# Fitting a nanobody to a thioredoxin

How does one binder satisfy a surface that is part oily and part charged? Our target, a thioredoxin from an unclassified Coraliomargarita, offers an exposed tryptophan and open loop backbone beside acidic and basic side chains. Covering nonpolar groups usually pays, but polar groups stripped of water need new partners.

Target sequence: MKNIHHIQSASELDTIIQHSTQPVVVDYWAPWCGPCKALNPILESAADELGDEAIIAKVNIDEHPQLARKNDVGSIPTLFYFNKGRIRHRSTGITDRSGIVTRVRSYATASEPQAV

Starting nanobody: QVQLQESGGGLVQAGGSLRLSCAASGSISSINLMGWYRQAPGKQRELLASITSSGKTIYADSVKDRFTISRDNAKNTVYLQINSLKPEDTAVYYCNSRDLGPRFRLYDYWGQGTQVTVSS

The two are predicted to dock like this:
């Protein structure tokens, strides 16, 4: 089951980042962006492999220019990796499925439910 | 380099319509997206509509029932038809184009803007 969300508002994105128990990968993209289109099947393949281990959130920068500006997105595609509301990594450009999966899984091991 | 030249602004009575035009020139073969933004006094610049070279459109919810973006690729021109104008639509309207450059870098080009003033 894919956990891919097409973001409709900044508050939706914030809720996902702040309240999810698993890592969140945020993809800033645009429909006219060739490299973004090349990344899309890679993201879908990673989502298929990860299942419930991660949430993928897609932010169309044409629909949400203020979100992109606030996060200093000057290049696309750009992936942000969050765990428990905290940014862990940011990458620009195309990456492969194993790179995404490995990063998500490494960040997921950083939390225990009783940890403070 | 891309140069954008807007036209079609002016003074209009509430309920009226205007058609804004934006002609692109320069290094236009790589332009993938053109759009319209506006900025009212004391507010941030906001996206109104955008259109890809293939004709796919995006509209802000606030205007999607009144504004229509279109593109003439042969003339490298985009249009914004703005209908049922209200005094709150008074703003400077800006044309924008976006391009993806080397190293995935986004480049924005802006026109100088055209004033739209809606009287009640």
């Amino acid at each position: 089951m894919k956990n891919i969300h097409h973001i409709q508002s900044a508050s939706e994105l914030d809720t996902i980042i702040q309240h999810s128990t698993q890592p969140v990968v945020v993809d800033y993209w645009a429909p006219w962006c060739g490299p973004c289109k090349a990344l899309n099947p890679i993201l879908e393949s990673a989502a298929d492999e990860l299942g419930d281990e991660a949430i993928i959130a897609k932010v169309n920068i044409d629909e949400h220019p203020q979100l992109a500006r606030k996060n200093d997105v000057g290049s696309i595609p750009t992936l942000f990796y969050f765990n428990k509301g905290r940014i862990r990594h940011r990458s620009t450009g195309i990456t492969d499925r194993s790179g995404i999966v490995t990063r998500v899984r490494s960040y997921a091991t950083a939390s225990e439910p009783q940890a403070v | 380099q891309v140069q954008l030249q807007e036209s079609g602004g002016g003074l209009v009575q509430a309920g009226g319509s205007l058609r804004l035009s934006c002609a692109a020139s320069g290094s236009i073969s790589s332009i993938n997206l053109m759009g319209w933004y506006r900025q009212a006094p004391g507010k941030q610049r906001e996206l109104l509509a955008s259109i890809t070279s293939s004709g796919k459109t995006i509209y802000a919810d606030s205007v999607k029932d009144r504004f229509t973006i279109s593109r003439d690729n042969a003339k490298n021109t985009v249009y914004l038809q703005i209908n049922s104008l209200k005094p709150e639509d008074t703003a400077v309207y800006y044309c924008n184009s976006r391009d993806l450059g080397p190293r995935f870098r986004l480049y924005d080009y802006w026109g100088q803007g055209t004033q739209v003033t809606v009287s009640s």

Every structure and binding effect here is a computed prediction, and nothing has been measured. Numbering runs sequentially along each chain rather than by an antibody scheme. Each step mutates the parent, the best design so far, and is compared with it.

## Step 1: Leu100Asp

Q: The binder's Leu100, in the CDR3 loop, rests against target Pro35. How does the Leu100Asp variant bind compared with the parent?

A: More weakly, by prediction, and with no reliable placement. A carboxylate probably suits this nonpolar spot poorly.

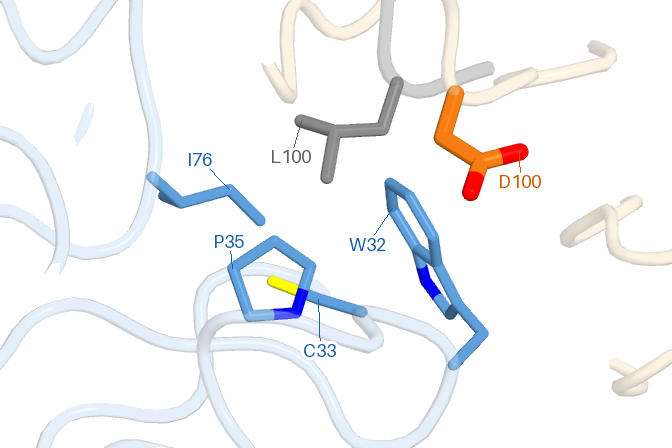
Leu100Asp overlaid on the parent's pose near Trp32, Cys33, Pro35 and Ile76, with the old side chain gray, the new one orange and target residues blue. Here and below, any dashes link polar atoms that lie close in one sampled model; the discussion ignores those that don't recur across predictions.

## Step 2: Arg105His

Q: Arg105 in CDR3 only grazes target Gly74 and Ser75. Is binding worse or better with Arg105His?

A: Worse, in the model, which finds no convincing pose. Such faint contacts do not explain the loss.

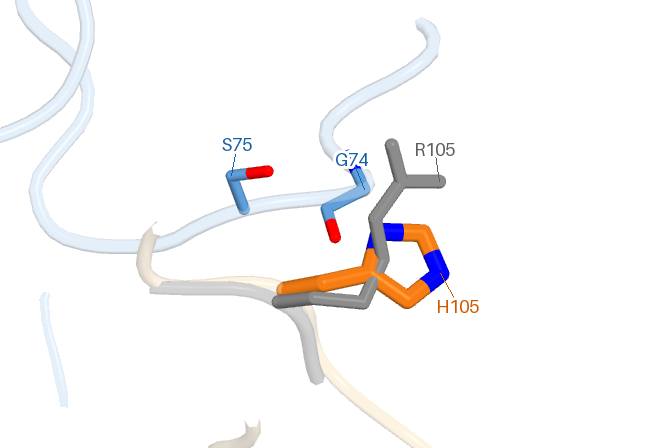
Arg105His beside target Gly74 and Ser75.

## Step 3: Phe104Gly

Q: CDR3's Phe104 lies against target Pro35, Thr92 and Gly93, while its backbone hydrogen-bonds to that of Ile76. Is binding gained or reduced with Phe104Gly?

A: Predicted binding is reduced, and the pose becomes uncertain. This parent may depend on the ring to stay seated.

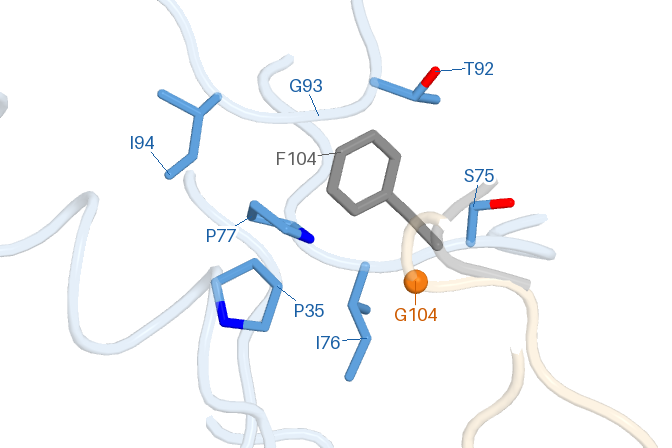
Phe104Gly among target residues including Pro35, Ile76, Thr92 and Gly93.

## Step 4: Arg103Gly

Q: Arg103 in CDR3 brushes target Ser75. What does Arg103Gly do to the interaction?

A: Nothing notable; the modelled interaction holds. Glycine still brushes Ser75, although the binder's Asn32, in CDR1, loses contact with target Trp32. The arginine seems to add little. Without a gain, the parent stays.

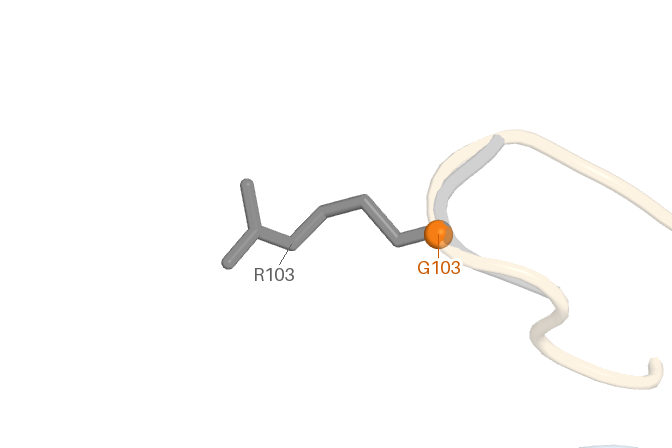
Arg103Gly, with no target residue close enough to draw.

## Step 5: Leu106Val

Q: CDR3's Leu106 nestles among target Trp32, Ile61, Gly74, Ser75 and Ile76, with a backbone-to-backbone hydrogen bond to Gly74. Does Leu106Val reduce the binder's hold?

A: Yes, the predicted hold is reduced, and no dependable pose emerges. Valine is nonpolar too, but probably too short to fill the space.

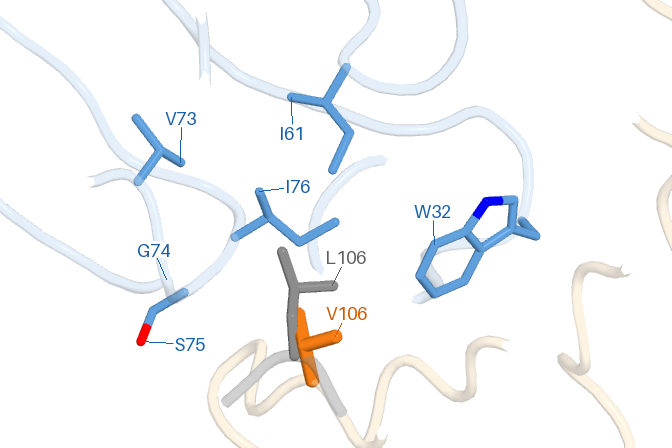
Leu106Val overlaid on the parent's pose near target Trp32, Ile61, Gly74 and Ile76.

## Step 6: Arg98Lys, Asp99Ala, Arg105Lys and Leu106Ser

Q: In CDR3, Arg98 leans on target Trp32 and forms a salt bridge with Asp62, Asp99 skims Trp32, Arg105 skims Gly74 and Ser75, and Leu106 fills its nonpolar niche. Say we introduce Arg98Lys, Asp99Ala, Arg105Lys and Leu106Ser. Gain, loss or no real change?

A: A computed loss, with no settled pose. A small polar serine at 106 is a plausible cause, but the mutations cannot be separated.

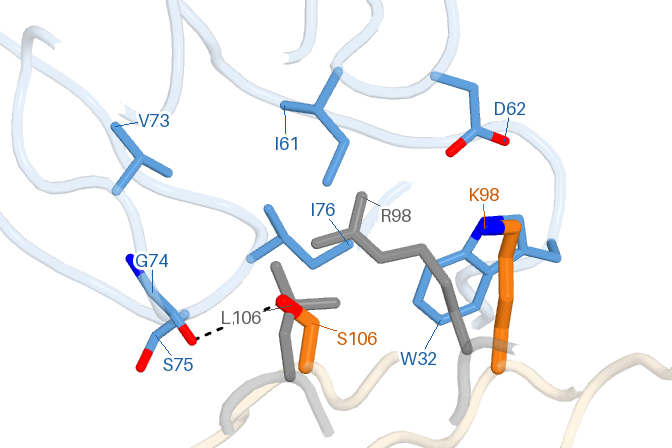
Leu106Ser and Arg98Lys near target Trp32, Ile61, Asp62 and Ile76.

## Step 7: Leu106Pro

Q: Leu106 meets target Trp32 and the isoleucines with its side chain, and Gly74 with its backbone. How does the Leu106Pro variant compare?

A: It is expected to bind more weakly and cannot be placed reliably. Like valine, proline lacks leucine's reach. It also has no backbone NH, which may disturb the pairing with Gly74.

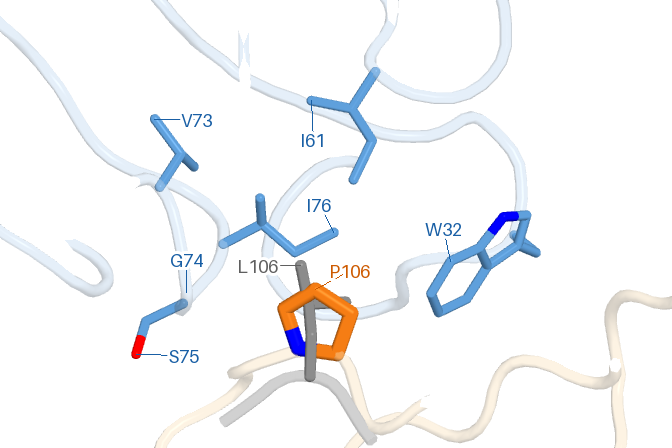
Leu106Pro overlaid on the parent's pose near target Trp32, Ile61, Gly74 and Ile76.

## Step 8: Arg103Thr

Q: Arg103 has just its light touch on target Ser75. Is binding worse or better with Arg103Thr?

A: Worse, by prediction, with the pose in doubt. Since glycine is tolerated, lost charge is an unlikely explanation; perhaps branched threonine disfavors the loop's shape.

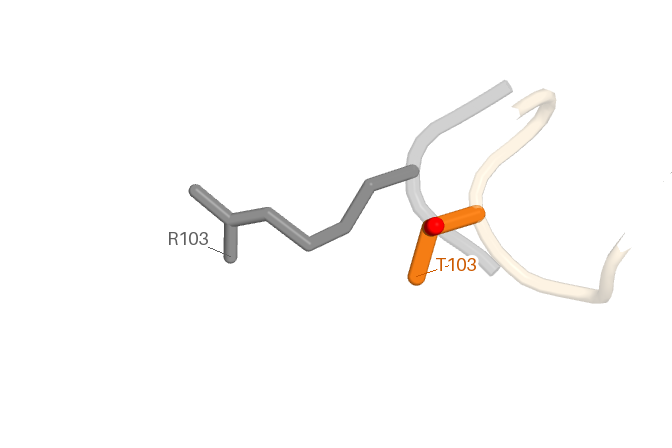
Arg103Thr, with no target residue near enough to show.

## Step 9: Arg105Thr

Q: Arg105 sits at the fringe, by target Gly74 and Ser75. Is binding gained or reduced with Arg105Thr?

A: Reduced, in the calculation, and no clear pose survives. As with histidine, the contacts offer no reason.

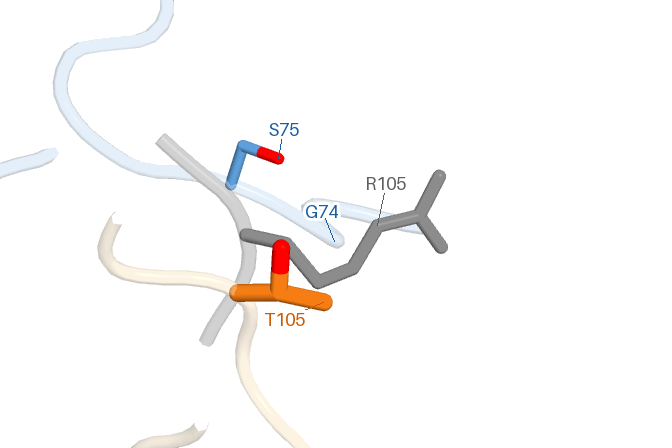
Arg105Thr beside target Gly74 and Ser75.

## Step 10: Thr57Pro, Asp99Ser, Arg105Ser and Tyr107Ile

Q: Thr57 in CDR2 and Tyr107 in CDR3 make no lasting target contact, while Asp99 grazes target Trp32 and Arg105 grazes Gly74 and Ser75. What do Thr57Pro, Asp99Ser, Arg105Ser and Tyr107Ile together do to the interaction?

A: They tighten the predicted interaction, and this variant becomes the parent. The mutated positions touch the target as little as before, but contacts appear elsewhere. The binder's framework Tyr37 hydrogen-bonds to target Arg69, framework Leu47 meets Gln66, and CDR2's Thr52 meets Asp62. The effect seems indirect, perhaps a reseating of the binder, and no single mutation can claim it.

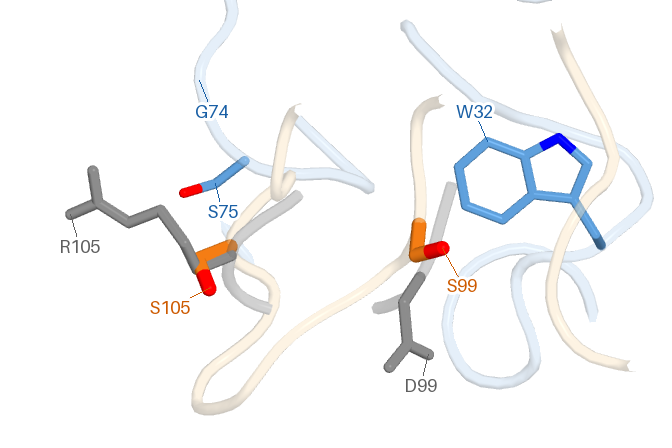
Arg105Ser and Asp99Ser near target Trp32, Gly74 and Ser75.

## Step 11: Arg98Asn

Q: In the new parent, the binder's Arg98 lies against target Arg69, positive beside positive. Does Arg98Asn reduce the hold?

A: Yes, the modelled hold falls sharply, leaving no trustworthy pose. Arginines can stack their flat guanidinium groups despite their charge, and that contact may be worth more than relief from repulsion.

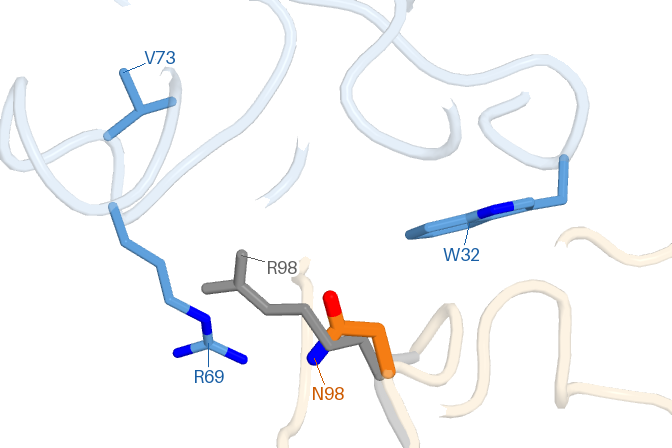
Arg98Asn overlaid on the parent's pose near target Trp32, Arg69 and Val73.

## Step 12: Ser105Arg

Q: The binder's Ser105 lightly touches target Gly74 and Ser75. Say we make Ser105Arg, restoring the original residue. Gain, loss or no real change?

A: A predicted gain, which we carry forward. Arginine makes the same faint contacts, so its advantage is unexplained. Step 10 apparently succeeds in spite of its serine at 105.

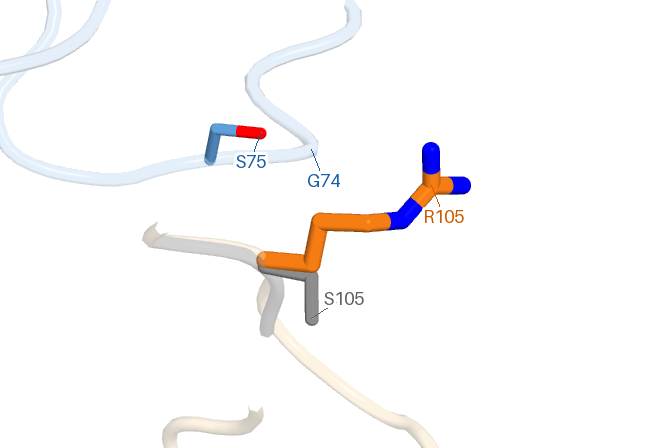
Ser105Arg beside target Gly74 and Ser75.

## Step 13: Phe104Gly

Q: Phe104 still contacts target Pro35, Thr92 and Gly93 and pairs with the Ile76 backbone. How does the Phe104Gly variant bind compared with the present parent?

A: Far more tightly, by prediction, and it becomes the parent. The ring's contacts vanish, but the backbone bond to Ile76 remains. Why the reversal from step 3? With the framework now engaged, the ring may no longer be needed, and glycine may let the loop settle more comfortably.

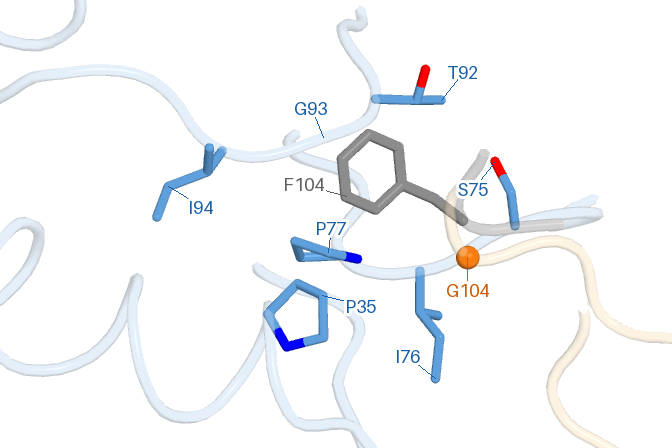
Phe104Gly near target Pro35, Ile76, Thr92 and Gly93.

## Step 14: Arg98Lys

Q: Arg98 remains against target Arg69. Is binding worse or better with Arg98Lys, which keeps the charge?

A: Far worse, in the model. Lysine lies against target Trp32 and the binder shifts. Its Tyr37, Arg45 and Ile58 find target Pro65, Gln66 and Asp62, respectively, but the contacts gained in step 10 disappear. Together with asparagine, this suggests that arginine's shape matters beyond its charge.

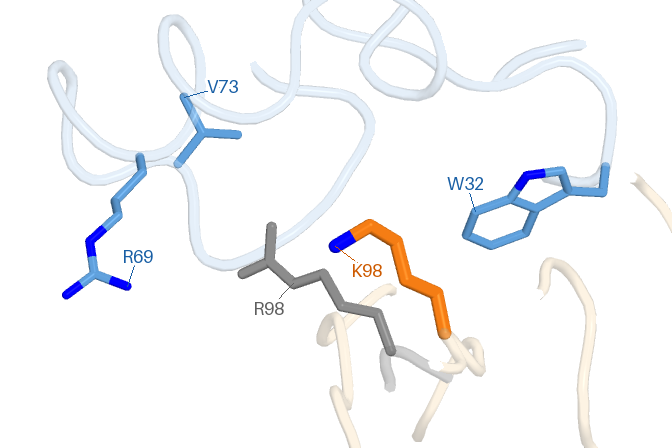
Arg98Lys near target Trp32, Arg69 and Val73.

## Step 15: Ser50Gly, Ser53Ala, Leu100Phe and Leu106Val

Q: In CDR2, Ser50 brushes target Pro65 and Ser53 hydrogen-bonds to Asp62. In CDR3, Leu100 now covers target Trp32, Cys33 and Ile76, and Leu106 keeps its niche. Is binding gained or reduced with Ser50Gly, Ser53Ala, Leu100Phe and Leu106Val?

A: Computed binding is greatly reduced, with no credible pose. Losing a hydroxyl at 53 and resizing both leucines could each contribute, but we cannot divide the blame.

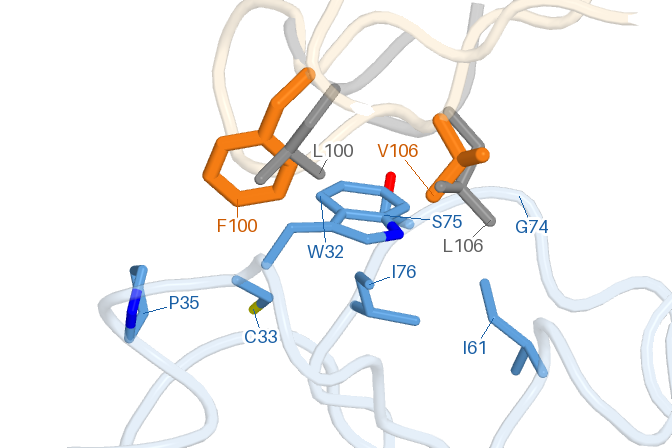
Leu106Val and Leu100Phe near target Trp32, Cys33, Ile61 and Ile76.

## Step 16: Ser53Gly

Q: Ser53 hydrogen-bonds to target Asp62 through both backbone and side chain. What does Ser53Gly alone do to the interaction?

A: It greatly loosens the predicted interaction. Glycine keeps no stable contact, the binder moves, its Arg98 meets target Trp32, and the contacts from step 10 are lost. Serine's grip on the carboxylate likely anchors the whole pose.

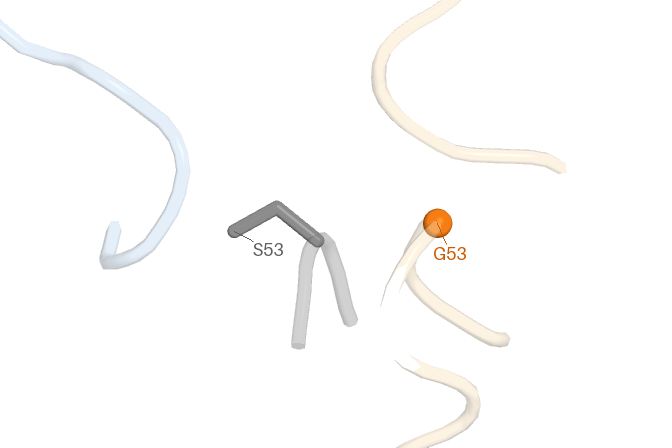
Ser53Gly with the parent overlaid on the new pose and no target residue close enough to draw.

## Step 17: Ser50Pro

Q: Ser50 makes only glancing contact with target Pro65. Does Ser50Pro reduce the hold?

A: Yes, the expected hold is much weaker, even though proline sits more fully against Pro65. That contact does not explain the loss; proline may distort the strand leading into CDR2.

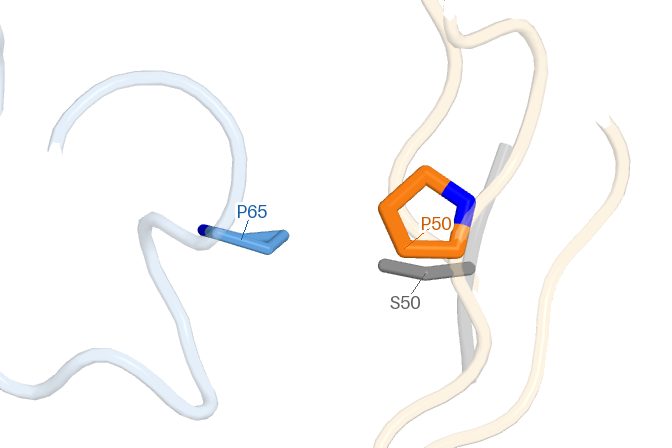
Ser50Pro beside target Pro65.

## What this target wants

The best design comes from step 13 and carries Thr57Pro, Asp99Ser, Phe104Gly and Tyr107Ile. It is predicted to bind far better than the starting nanobody, with a confidently modelled interface.

Final sequence: QVQLQESGGGLVQAGGSLRLSCAASGSISSINLMGWYRQAPGKQRELLASITSSGKPIYADSVKDRFTISRDNAKNTVYLQINSLKPEDTAVYYCNSRSLGPRGRLIDYWGQGTQVTVSS

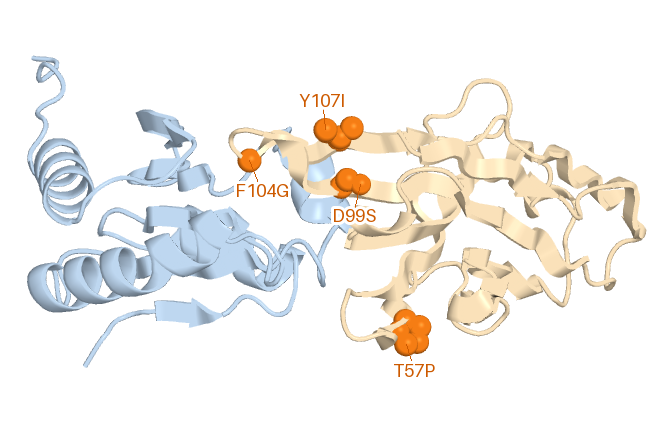
The final complex, with the target pale blue, the binder pale orange and side chains that differ from the start as orange spheres.

The predictions favor leucines at binder positions 100 and 106 to cover the target's nonpolar patch around Trp32 and Ile76. They favor backbone pairing of binder Gly104 with target Ile76 and of Leu106 with Gly74, though glycine at 104 helps only in the later parent.

On the polar side, they favor serine at 53 for target Asp62 and arginine at 98 against target Arg69. The binder's Tyr37 and Asn96 also hydrogen-bond to Arg69, and Asp108 forms a salt bridge with it, perhaps offsetting the repulsion; these three are not tested by mutation. Arginine is preferred at 105 for reasons the contacts leave open.

The models argue against acid at 100, shorter side chains at 106, lysine or asparagine at 98, glycine at 53, threonine at 103 and proline at 50.